# Side-chain changes at the interface of an antibody Fv with formate dehydrogenase subunit delta

Target, bacterial formate dehydrogenase subunit delta: MRTQREQLLVMLNQIIDNNSYDRSPEQTADATATHLQKFWARSMKQQIIAYMDEDGSELCETGRLAVQKLQSI

Starting antibody Fv: VH: QVQLVESGGGLVQPGGSLRLSCAASGLTFSDYAFNWVRQAPGKGLEWVSVIFEGGVVVYADSVKGRFTISRHNSKNTLYLEMNSLRPEDTAVYYCARVLEDEGMRMDVWGQGTTVTVSS VL: DIQLTQSPSSLSASVGDRVTITCQASQDFGIAINWYQQKPGKAPKLLIYDTSKLHTGVPSRFSASGSGTDFTFTISSLQPEDIATYYCQHSVINSGDSKTFGGGTKVEIK

Computed backbone of the complex, before any changes:
């Protein structure tokens, strides 16, 4: 079984993929951040934000931008 | 009193299409998100799709590319357009109001409409 | 994806018995659980939301609690009208996950 971090990254990448059609990376990041805000539990949002602040090396460019946007909410 | 009433179910052959409607009353329809949830005979509940008040939609993988959720706010009506239907889509389909401020709870449900996909 | 496993899948109890149903999440993501009652031939009804909050108009014999991966739903004194199937549900939707509901627990009277 994946670690919690690995599972969150898989889930995040699926959301990014689902929001990327006919969109710029900025638009995809906005849509992804909105999805995280609405559908992720508080602890999941806290964990992904902490990962970005700590290391974030496995976040793709759009993923980093989405988590940054989530953090600004 | 808030009420949701589904319609449009029926018998259809595999590969066919149906459009379900969910008529809402007693609410400001444009303020809310709505789910479609289905239940195959003798089985549990399965989430199908959500539409948010701003028009953002999300689908279960099992229906993505075949089903389209939509809303017509001035008619207080939610829709589910179902294409390329399969026998495993046979179910009672419920619409439900979603209270997203409170963890996406579904506090009002319709009575359901039955879709049967069979040769 | 976060899956919910409900136990038991069915049970029989006498009127007045305490009934407990469990719901276990596959991952501890700090999720909240909603509980629904579905009587035979009827649409589901919301009973409990946000893990432990009673929905308006729901009798106080219904309660729930839990955290992490382990959640419980209790009927303190089973009544004849409580014959139903009960479902737990989480609100976390990853874009392909259609498994937000537990498998259900059918409750019958002996």
């Amino acid at each position: 079984m994946r670690t919690q971090r690995e599972q969150l990254l898989v889930m995040l990448n699926q959301i990014i993929d689902n929001n990327s059609y006919d969109r710029s990376p900025e638009q995809t990041a906005d849509a992804t951040a909105t999805h995280l805000q609405k559908f992720w539990a508080r602890s999941m949002k806290q964990q992904i934000i902490a990962y970005m602040d700590e290391d974030g090396s496995e976040l793709c460019e759009t993923g980093r931008l989405a988590v940054q946007k989530l953090q600004s909410i | 009193q808030v009420q949701l009433v589904e319609s449009g179910g029926g018998l259809v052959q595999p590969g066919g299409s149906l459009r379900l409607s969910c008529a809402a009353s007693g609410l400001t329809f444009s303020d809310y998100a709505f789910n479609w949830v289905r239940q195959a005979p003798g089985k549990g509940l399965e989430w199908v799709s959500v539409i948010f008040e701003g028009g953002v939609v999300v689908y279960a993988d099992s229906v993505k590319g075949r089903f389209t959720i939509s809303r017509h706010n001035s008619k207080n009506t939610l829709y589910l357009e179902m294409n390329s239907l399969r026998p495993e889509d046979t179910a009672v389909y419920y619409c439900a109001r979603v209270l997203e401020d409170e963890g996406m709870r579904m506090d009002v449900w319709g009575q359901g409409t039955t879709v049967t996909v069979s040769s | 994806d976060i899956q919910l496993t409900q136990s038991p899948s069915s049970l029989s109890a006498s009127v007045g018995d305490r009934v407990t149903i469990t719901c276990q999440a596959s991952q501890d993501f700090g999720i909240a659980i909603n509980w629904y009652q579905q009587k035979p031939g009827k649409a589901p009804k919301l009973l409990i939301y946000d893990t432990s909050k009673l929905h308006t108009g729901v009798p106080s014999r219904f309660s729930a609690s839990g955290s992490g991966t382990d959640f419980t739903f209790t009927i303190s004194s089973l009544q004849p009208e409580d014959i139903a199937t009960y479902y737990c549900q989480h609100s976390v939707i990853n874009s392909g996950d259609s498994k937000t509901f537990g498998g259900g627990t059918k409750v019958e009277i002996k």

Binder residues carry the prefix H: (heavy chain) or L: (light chain), and target residues have none. Numbering is sequential along each chain and follows no antibody scheme.

The site is mostly helical. In the starting design, L:Phe29 of CDR-L1 lies among Gln4, Gln7, Leu8 and Met44, while CDR-L3 reaches from Met11, Gln14, Ile15 and Asn18 across to His35, Phe39 and Met44. The heavy chain meets Lys38 and Phe39.

Each trial is compared with its parent, the best design up to that point. All structures and changes in binding described here are computed, and none is measured.

## The light-chain loops and H:Val58

In trial 1, L:Phe29Leu + L:Asn94Phe is predicted to be strongly unfavorable for binding. In the parent, L:Phe29 fills its patch and makes a backbone hydrogen bond to Ser43, while L:Asn94 rests against Met11 and Ile15 and hydrogen-bonds to Gln14. The variant cannot be placed reliably on the target. Loss of the ring at one position or the amide at the other could be responsible.

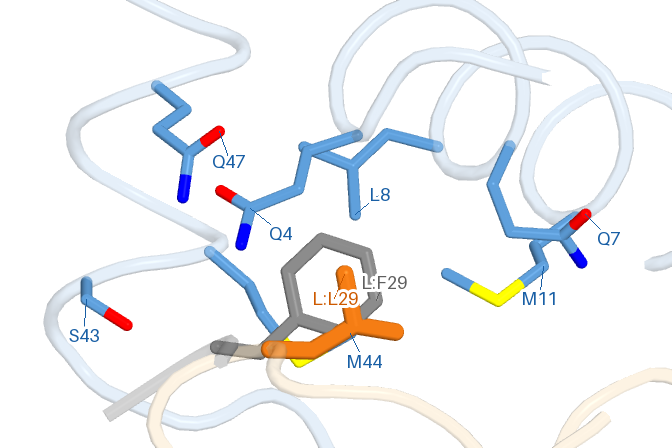
L:Phe29Leu near Gln4, Gln7, Leu8 and Met44, with the old side chain gray, the new one orange and target residues blue. In every panel, a dashed line is a polar contact in that particular model; the text counts only contacts that most of the models share.

Upon H:Val58Thr + L:Ile93Val (trial 2), the complex is predicted to form about as readily. H:Val58 only grazes His35 and Phe39, and threonine merely brushes Asn18. L:Val93 keeps both the backbone hydrogen bond to His35 and the contact with Phe39, suggesting that isoleucine's extra carbon is dispensable. The parent is retained.

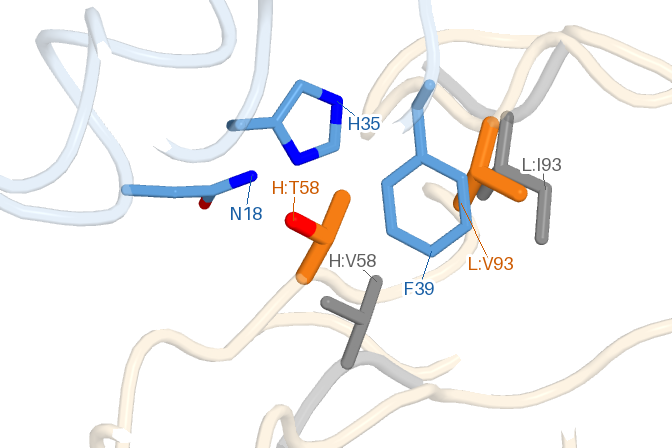
L:Ile93Val and H:Val58Thr with Asn18, His35 and Phe39.

Against the parent, L:Asp28Tyr (trial 3) likely loses on predicted binding. L:Asp28 has a backbone hydrogen bond with Gln4, and the variant has no well-defined binding mode. Tyrosine could in principle keep such a bond, so this contact does not explain the loss.

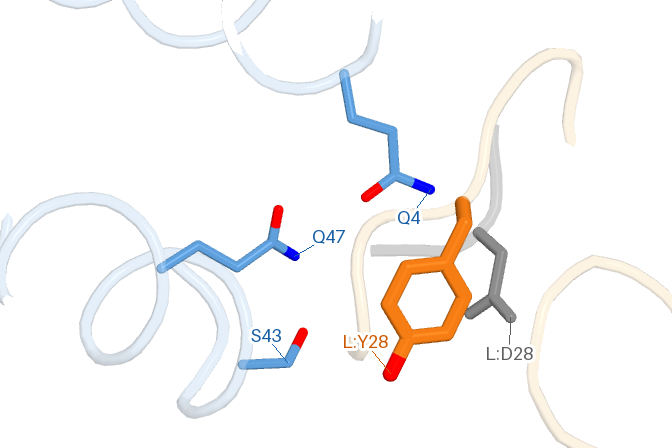
L:Asp28Tyr laid onto the parent's pose, with Gln4, Ser43 and Gln47.

In trial 4, H:Val58Leu + L:Phe29His is computed to be highly unfavorable. The first mutation alters a marginal contact with His35 and Phe39, and the second replaces the ring beside Leu8 and Met44 with a smaller, more polar one. Histidine may suit these nonpolar neighbors poorly, but the modelled complex is uncertain and the two effects cannot be separated.

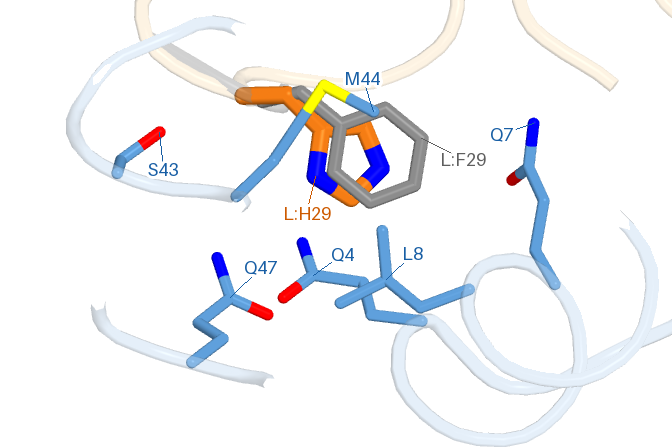
L:Phe29His among Gln4, Gln7, Leu8 and Met44.

## CDR-H2 and the tip of CDR-L3

Upon H:Glu53Ala (trial 5), the complex is expected to form about as readily. The glutamate makes only glancing contact with Lys38, and alanine has no stable partner. In this parent, the charge appears to contribute little.

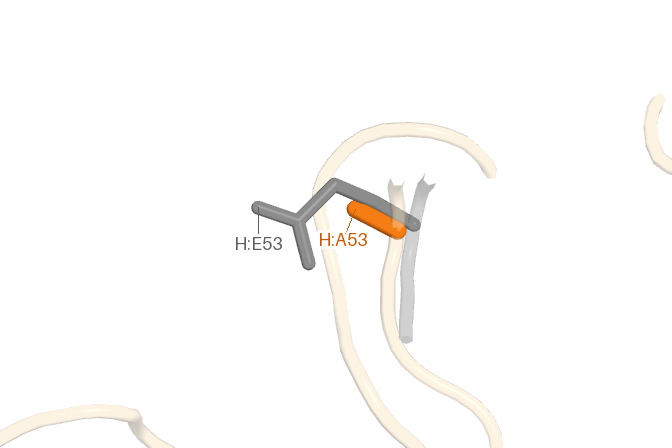
H:Glu53Ala, with the parent laid onto the new pose and no target residue close enough to draw.

Against the parent, L:Ser95Gly (trial 6) likely ties on predicted binding. Serine's hydrogen bond to Asn18 gives way to faint contact with Ile15 and Asn18. The bond seems to be worth little, perhaps because water can satisfy the same groups. The starting design remains the parent.

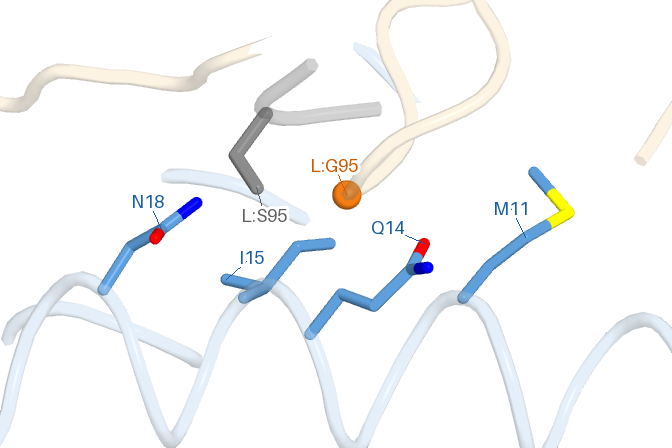
L:Ser95Gly beside Met11, Gln14, Ile15 and Asn18.

In trial 7, H:Phe52Gln + L:Ser95Phe is predicted to be strongly favorable. H:Phe52 lies against Lys38 and Phe39, whereas glutamine lies against His35 and Phe39 and hydrogen-bonds to the histidine. L:Phe95 exchanges the bond to Asn18 for contact with Met11, whose sulfur-containing side chain suits an aromatic ring. Elsewhere, H:Val57 gains packing with Asn18, H:Val58 settles against His35, and framework residue H:Asp61 hydrogen-bonds to Gln14. This trial alone cannot divide the credit between the mutations. Both are carried forward.

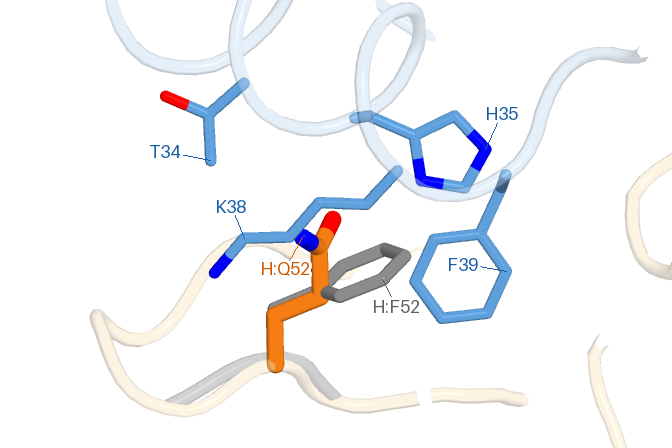
H:Phe52Gln with Thr34, His35, Lys38 and Phe39, the parent laid onto the new pose.

Upon L:Phe95Tyr (trial 8), the complex is predicted to form less readily. Tyrosine keeps Met11, adds contact with Gln14, Ile15 and His35, and hydrogen-bonds to His35 and Trp40. Asn18 gains a backbone hydrogen bond with H:Tyr59 but loses its packing with H:Val57. The richer contacts do not explain the decline, though the cost of stripping water from the hydroxyl might contribute.

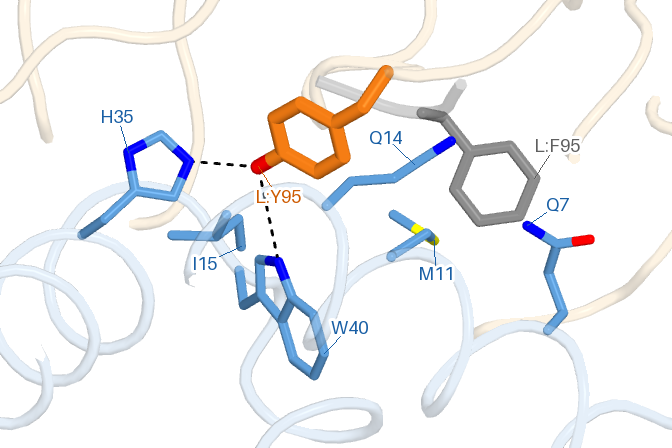
L:Phe95Tyr with Met11, Gln14, Ile15, His35 and Trp40.

Against the parent, the reversion L:Phe95Ser (trial 9) likely loses on computed binding. Serine gives up Met11 and only skims Gln14, Ile15 and Asn18. L:Asn94 picks up Met11, and L:Ile93 gains backbone hydrogen bonds to His35 and Phe39. However, H:Gln52 loses its packing with His35, H:Val57 its packing with Asn18, and H:Asp61 its bond to Gln14. L:Phe95 therefore contributes in its own right, possibly by also helping to seat the heavy chain.

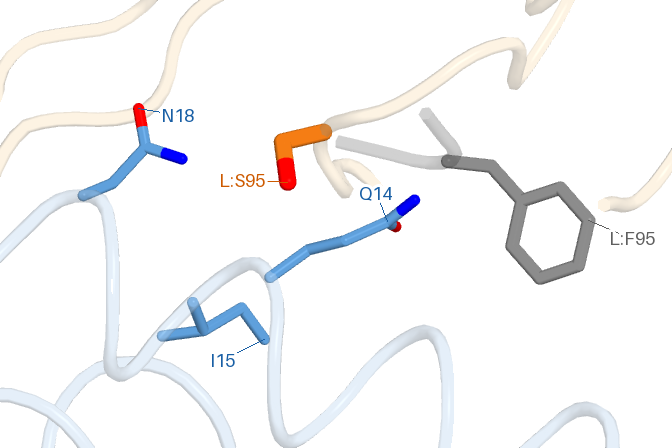
L:Phe95Ser with Gln14, Ile15 and Asn18, the parent laid onto the new pose.

In trial 10, L:Ser91Tyr + L:Phe95Tyr is modelled as strongly unfavorable. L:Tyr91 makes only slight contact with Phe39, as serine does, while L:Tyr95 meets Ile15 and Asn18 instead of Met11. The binder shifts on the target. L:Phe29 reaches Met11 and L:Ile93 gains backbone hydrogen bonds, but H:Gln52 loses its hold on His35 and H:Val56 leaves Ala31. Added bulk in CDR-L3 may displace CDR-H2.

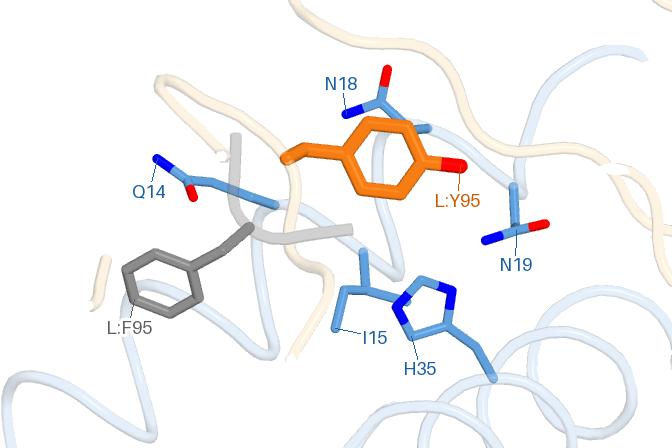
L:Phe95Tyr with Ile15, Asn18 and His35, the parent laid onto the new pose.

## Around Met44, His35 and Phe39

Upon H:Val58His + L:Phe29Asn (trial 11), the complex is predicted to form far less readily. In this parent, H:Val58 rests against His35 and L:Phe29 still occupies the patch at Leu8 and Met44. Both mutations make a nonpolar contact residue polar, and no dependable arrangement of the complex emerges. Either could contribute.

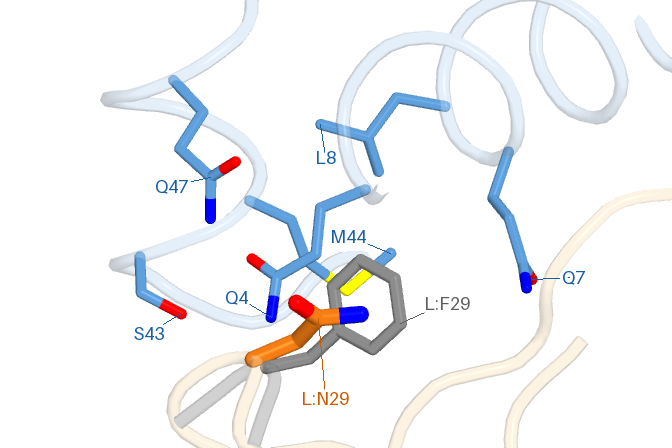
L:Phe29Asn laid onto the parent's pose, with Gln4, Gln7, Leu8 and Met44.

Against the parent, H:Met104Tyr + L:Phe95Tyr (trial 12) likely loses heavily on predicted binding. In CDR-H3, H:Tyr104 keeps methionine's contact with Phe39, but packing is lost between H:Val98 and Phe39 and between H:Glu100 and Lys38. L:Tyr95 leaves Met11 for Gln14 and Asn18, while L:Asn94 gains Met11 and Ile15 and L:Ile93 bonds to His35. The decline exceeds that of L:Phe95Tyr alone, suggesting that a rigid ring fits less well here than the flexible H:Met104.

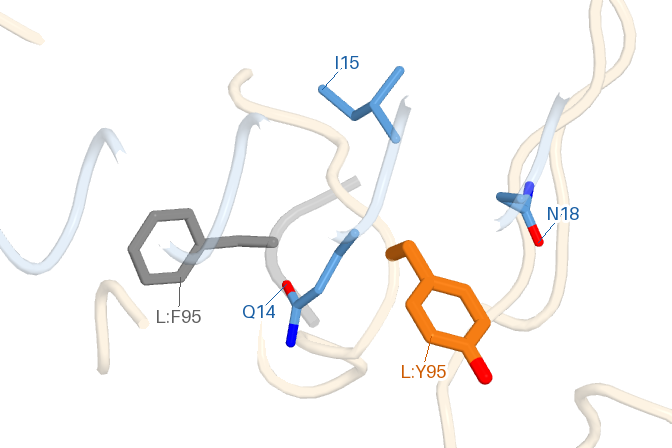
L:Phe95Tyr with Gln14, Ile15 and Asn18, the parent laid onto the new pose.

In trial 13, L:Phe29Val is predicted to be highly unfavorable. The variant has no trustworthy placement, and the short, branched valine probably cannot span Gln4, Gln7, Leu8 and Met44 as the ring does. This single mutation isolates the position, and agrees with the paired trials that put leucine, histidine or asparagine there.

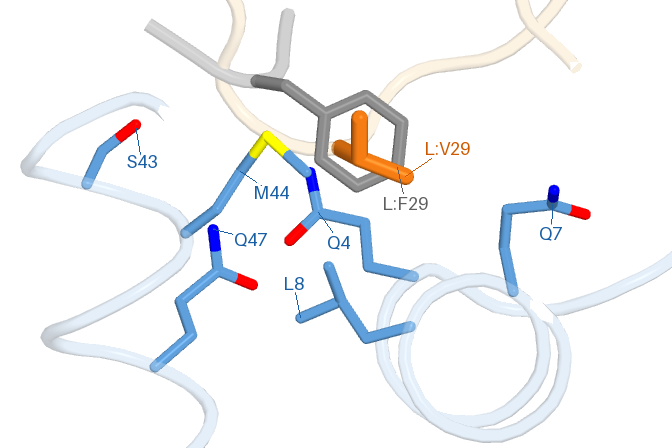
L:Phe29Val among Gln4, Gln7, Leu8, Ser43 and Met44.

## CDR-H2 and the target's N terminus

Upon H:Val57Ile (trial 14), the complex is expected to form less readily. The backbone hydrogen bond to Asn19 survives, but packing with Asn18 is lost. The longer side chain apparently cannot sit as valine does.

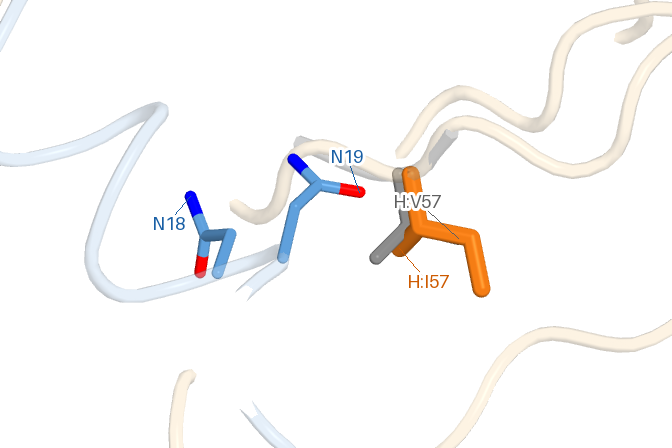
H:Val57Ile beside Asn18 and Asn19.

Against the parent, H:Gln52Glu (trial 15) likely wins on predicted binding. Glutamate has nearly the same shape as glutamine and keeps the hydrogen bond to His35 and the packing with His35 and Phe39. Meanwhile, H:Glu100 loses its packing and salt bridge with Lys38, so the contacts alone do not account for the gain. A carboxylate may be a better partner for His35, or may benefit from the nearby charge of Lys38. The mutation is carried forward.

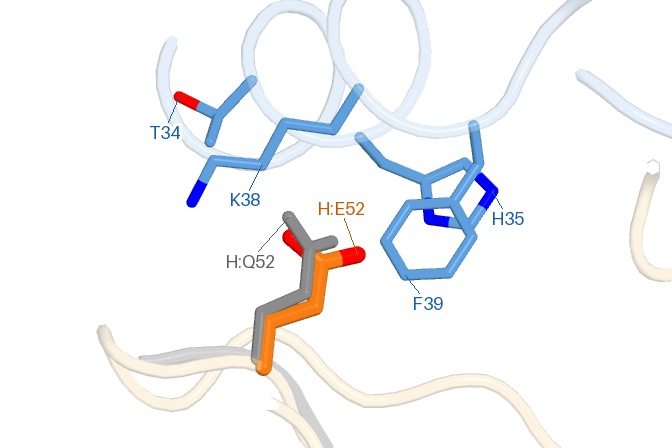
H:Gln52Glu with Thr34, His35, Lys38 and Phe39.

In trial 16, L:Gln27Asp + L:Asp28Arg is computed to be strongly unfavorable. L:Gln27 hydrogen-bonds to the backbone of Arg2, whereas the shorter aspartate makes no lasting contact. L:Arg28 retains the backbone bond with Gln4, and L:Asn94 gains packing and a hydrogen bond with Met11. The lost bond to Arg2 and a positive charge near the target's N terminus are both plausible causes.

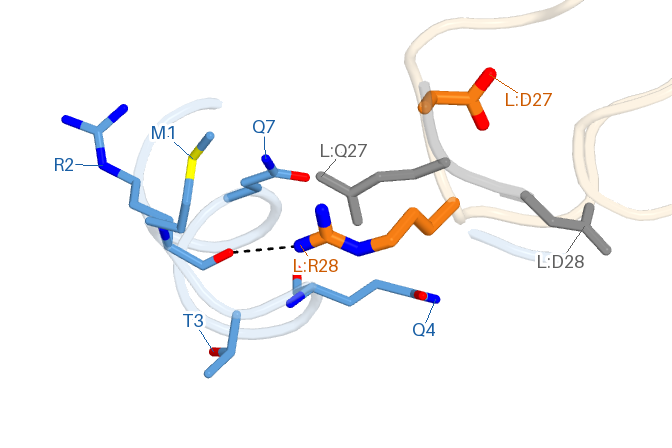
L:Gln27Asp and L:Asp28Arg with Met1, Arg2, Thr3, Gln4 and Gln7.

Upon H:Tyr59Trp + L:Ile93Val (trial 17), the complex is predicted to form about as readily. Tryptophan keeps tyrosine's contact with Asn18 and adds backbone hydrogen bonds to Gln14 and Asn18, with no evident net benefit. L:Val93 again preserves the contact with Phe39. Neither mutation is kept.

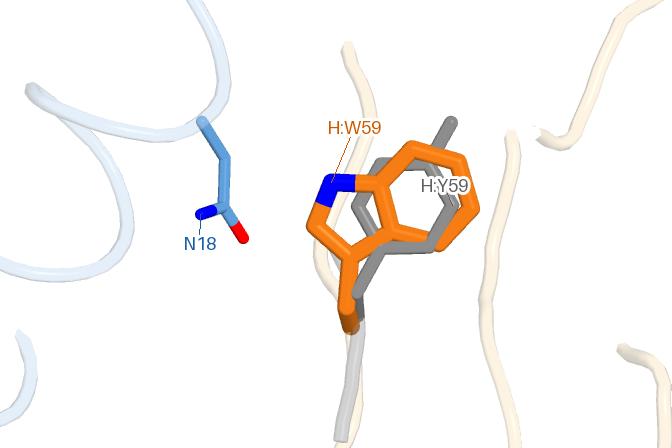
H:Tyr59Trp beside Asn18.

Against the parent, H:Val56Ile (trial 18) likely loses on modelled binding. Both side chains rest against Ala31, so the contacts leave the loss unexplained. The space beside this helix may be too tight for an extra carbon.

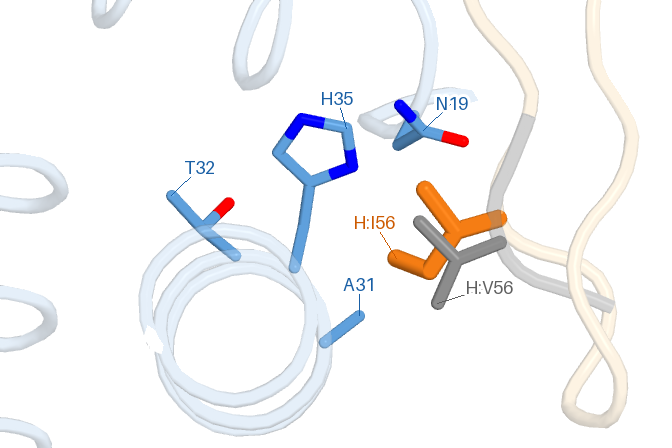
H:Val56Ile with Asn19, Ala31, Thr32 and His35.

## The interface as a whole

The best design comes from trial 15. It differs from the start by H:Phe52Glu + L:Ser95Phe, has a confidently modelled interface, and is predicted to bind far better.

Final sequence: VH: QVQLVESGGGLVQPGGSLRLSCAASGLTFSDYAFNWVRQAPGKGLEWVSVIEEGGVVVYADSVKGRFTISRHNSKNTLYLEMNSLRPEDTAVYYCARVLEDEGMRMDVWGQGTTVTVSS VL: DIQLTQSPSSLSASVGDRVTITCQASQDFGIAINWYQQKPGKAPKLLIYDTSKLHTGVPSRFSASGSGTDFTFTISSLQPEDIATYYCQHSVINFGDSKTFGGGTKVEIK

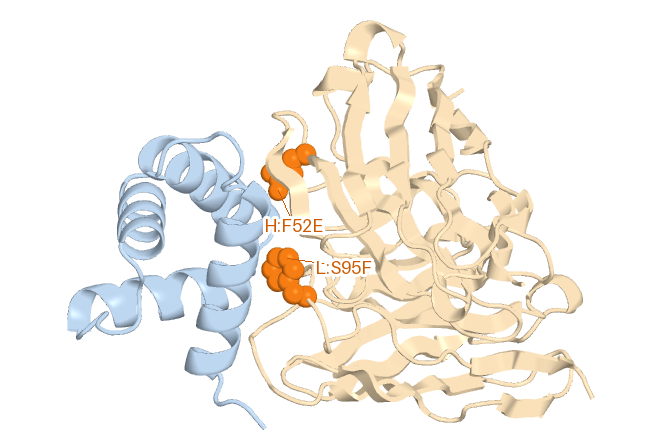
The final complex, with the target pale blue, the binder pale orange and the side chains of H:Phe52Glu and L:Ser95Phe as orange spheres.

On the light chain, the predictions favor phenylalanine at both nonpolar patches: L:Phe29 against Leu8 and Met44, and L:Phe95 against Met11 and Ile15. On the heavy chain, they favor a hydrogen-bonding partner for His35 that also lies against Phe39, with H:Glu52 preferred to glutamine.

H:Val98, H:Glu100, H:Met104 and L:Ile93 also surround Phe39. The final model has salt bridges from H:Lys64 to Asp17 and from H:Glu53 to Lys38, so the earlier tolerance of H:Glu53Ala may no longer hold. L:Ile93Val and H:Tyr59Trp appear tolerated in the combinations tried.

The predictions favor keeping H:Val56 and H:Val57 rather than enlarging them to isoleucine, and keeping the L:Gln27 and L:Asp28 pair beside the target's N terminus. They disfavor replacing L:Phe29, and they disfavor exchanging L:Phe95 for serine or tyrosine, even where tyrosine adds hydrogen bonds.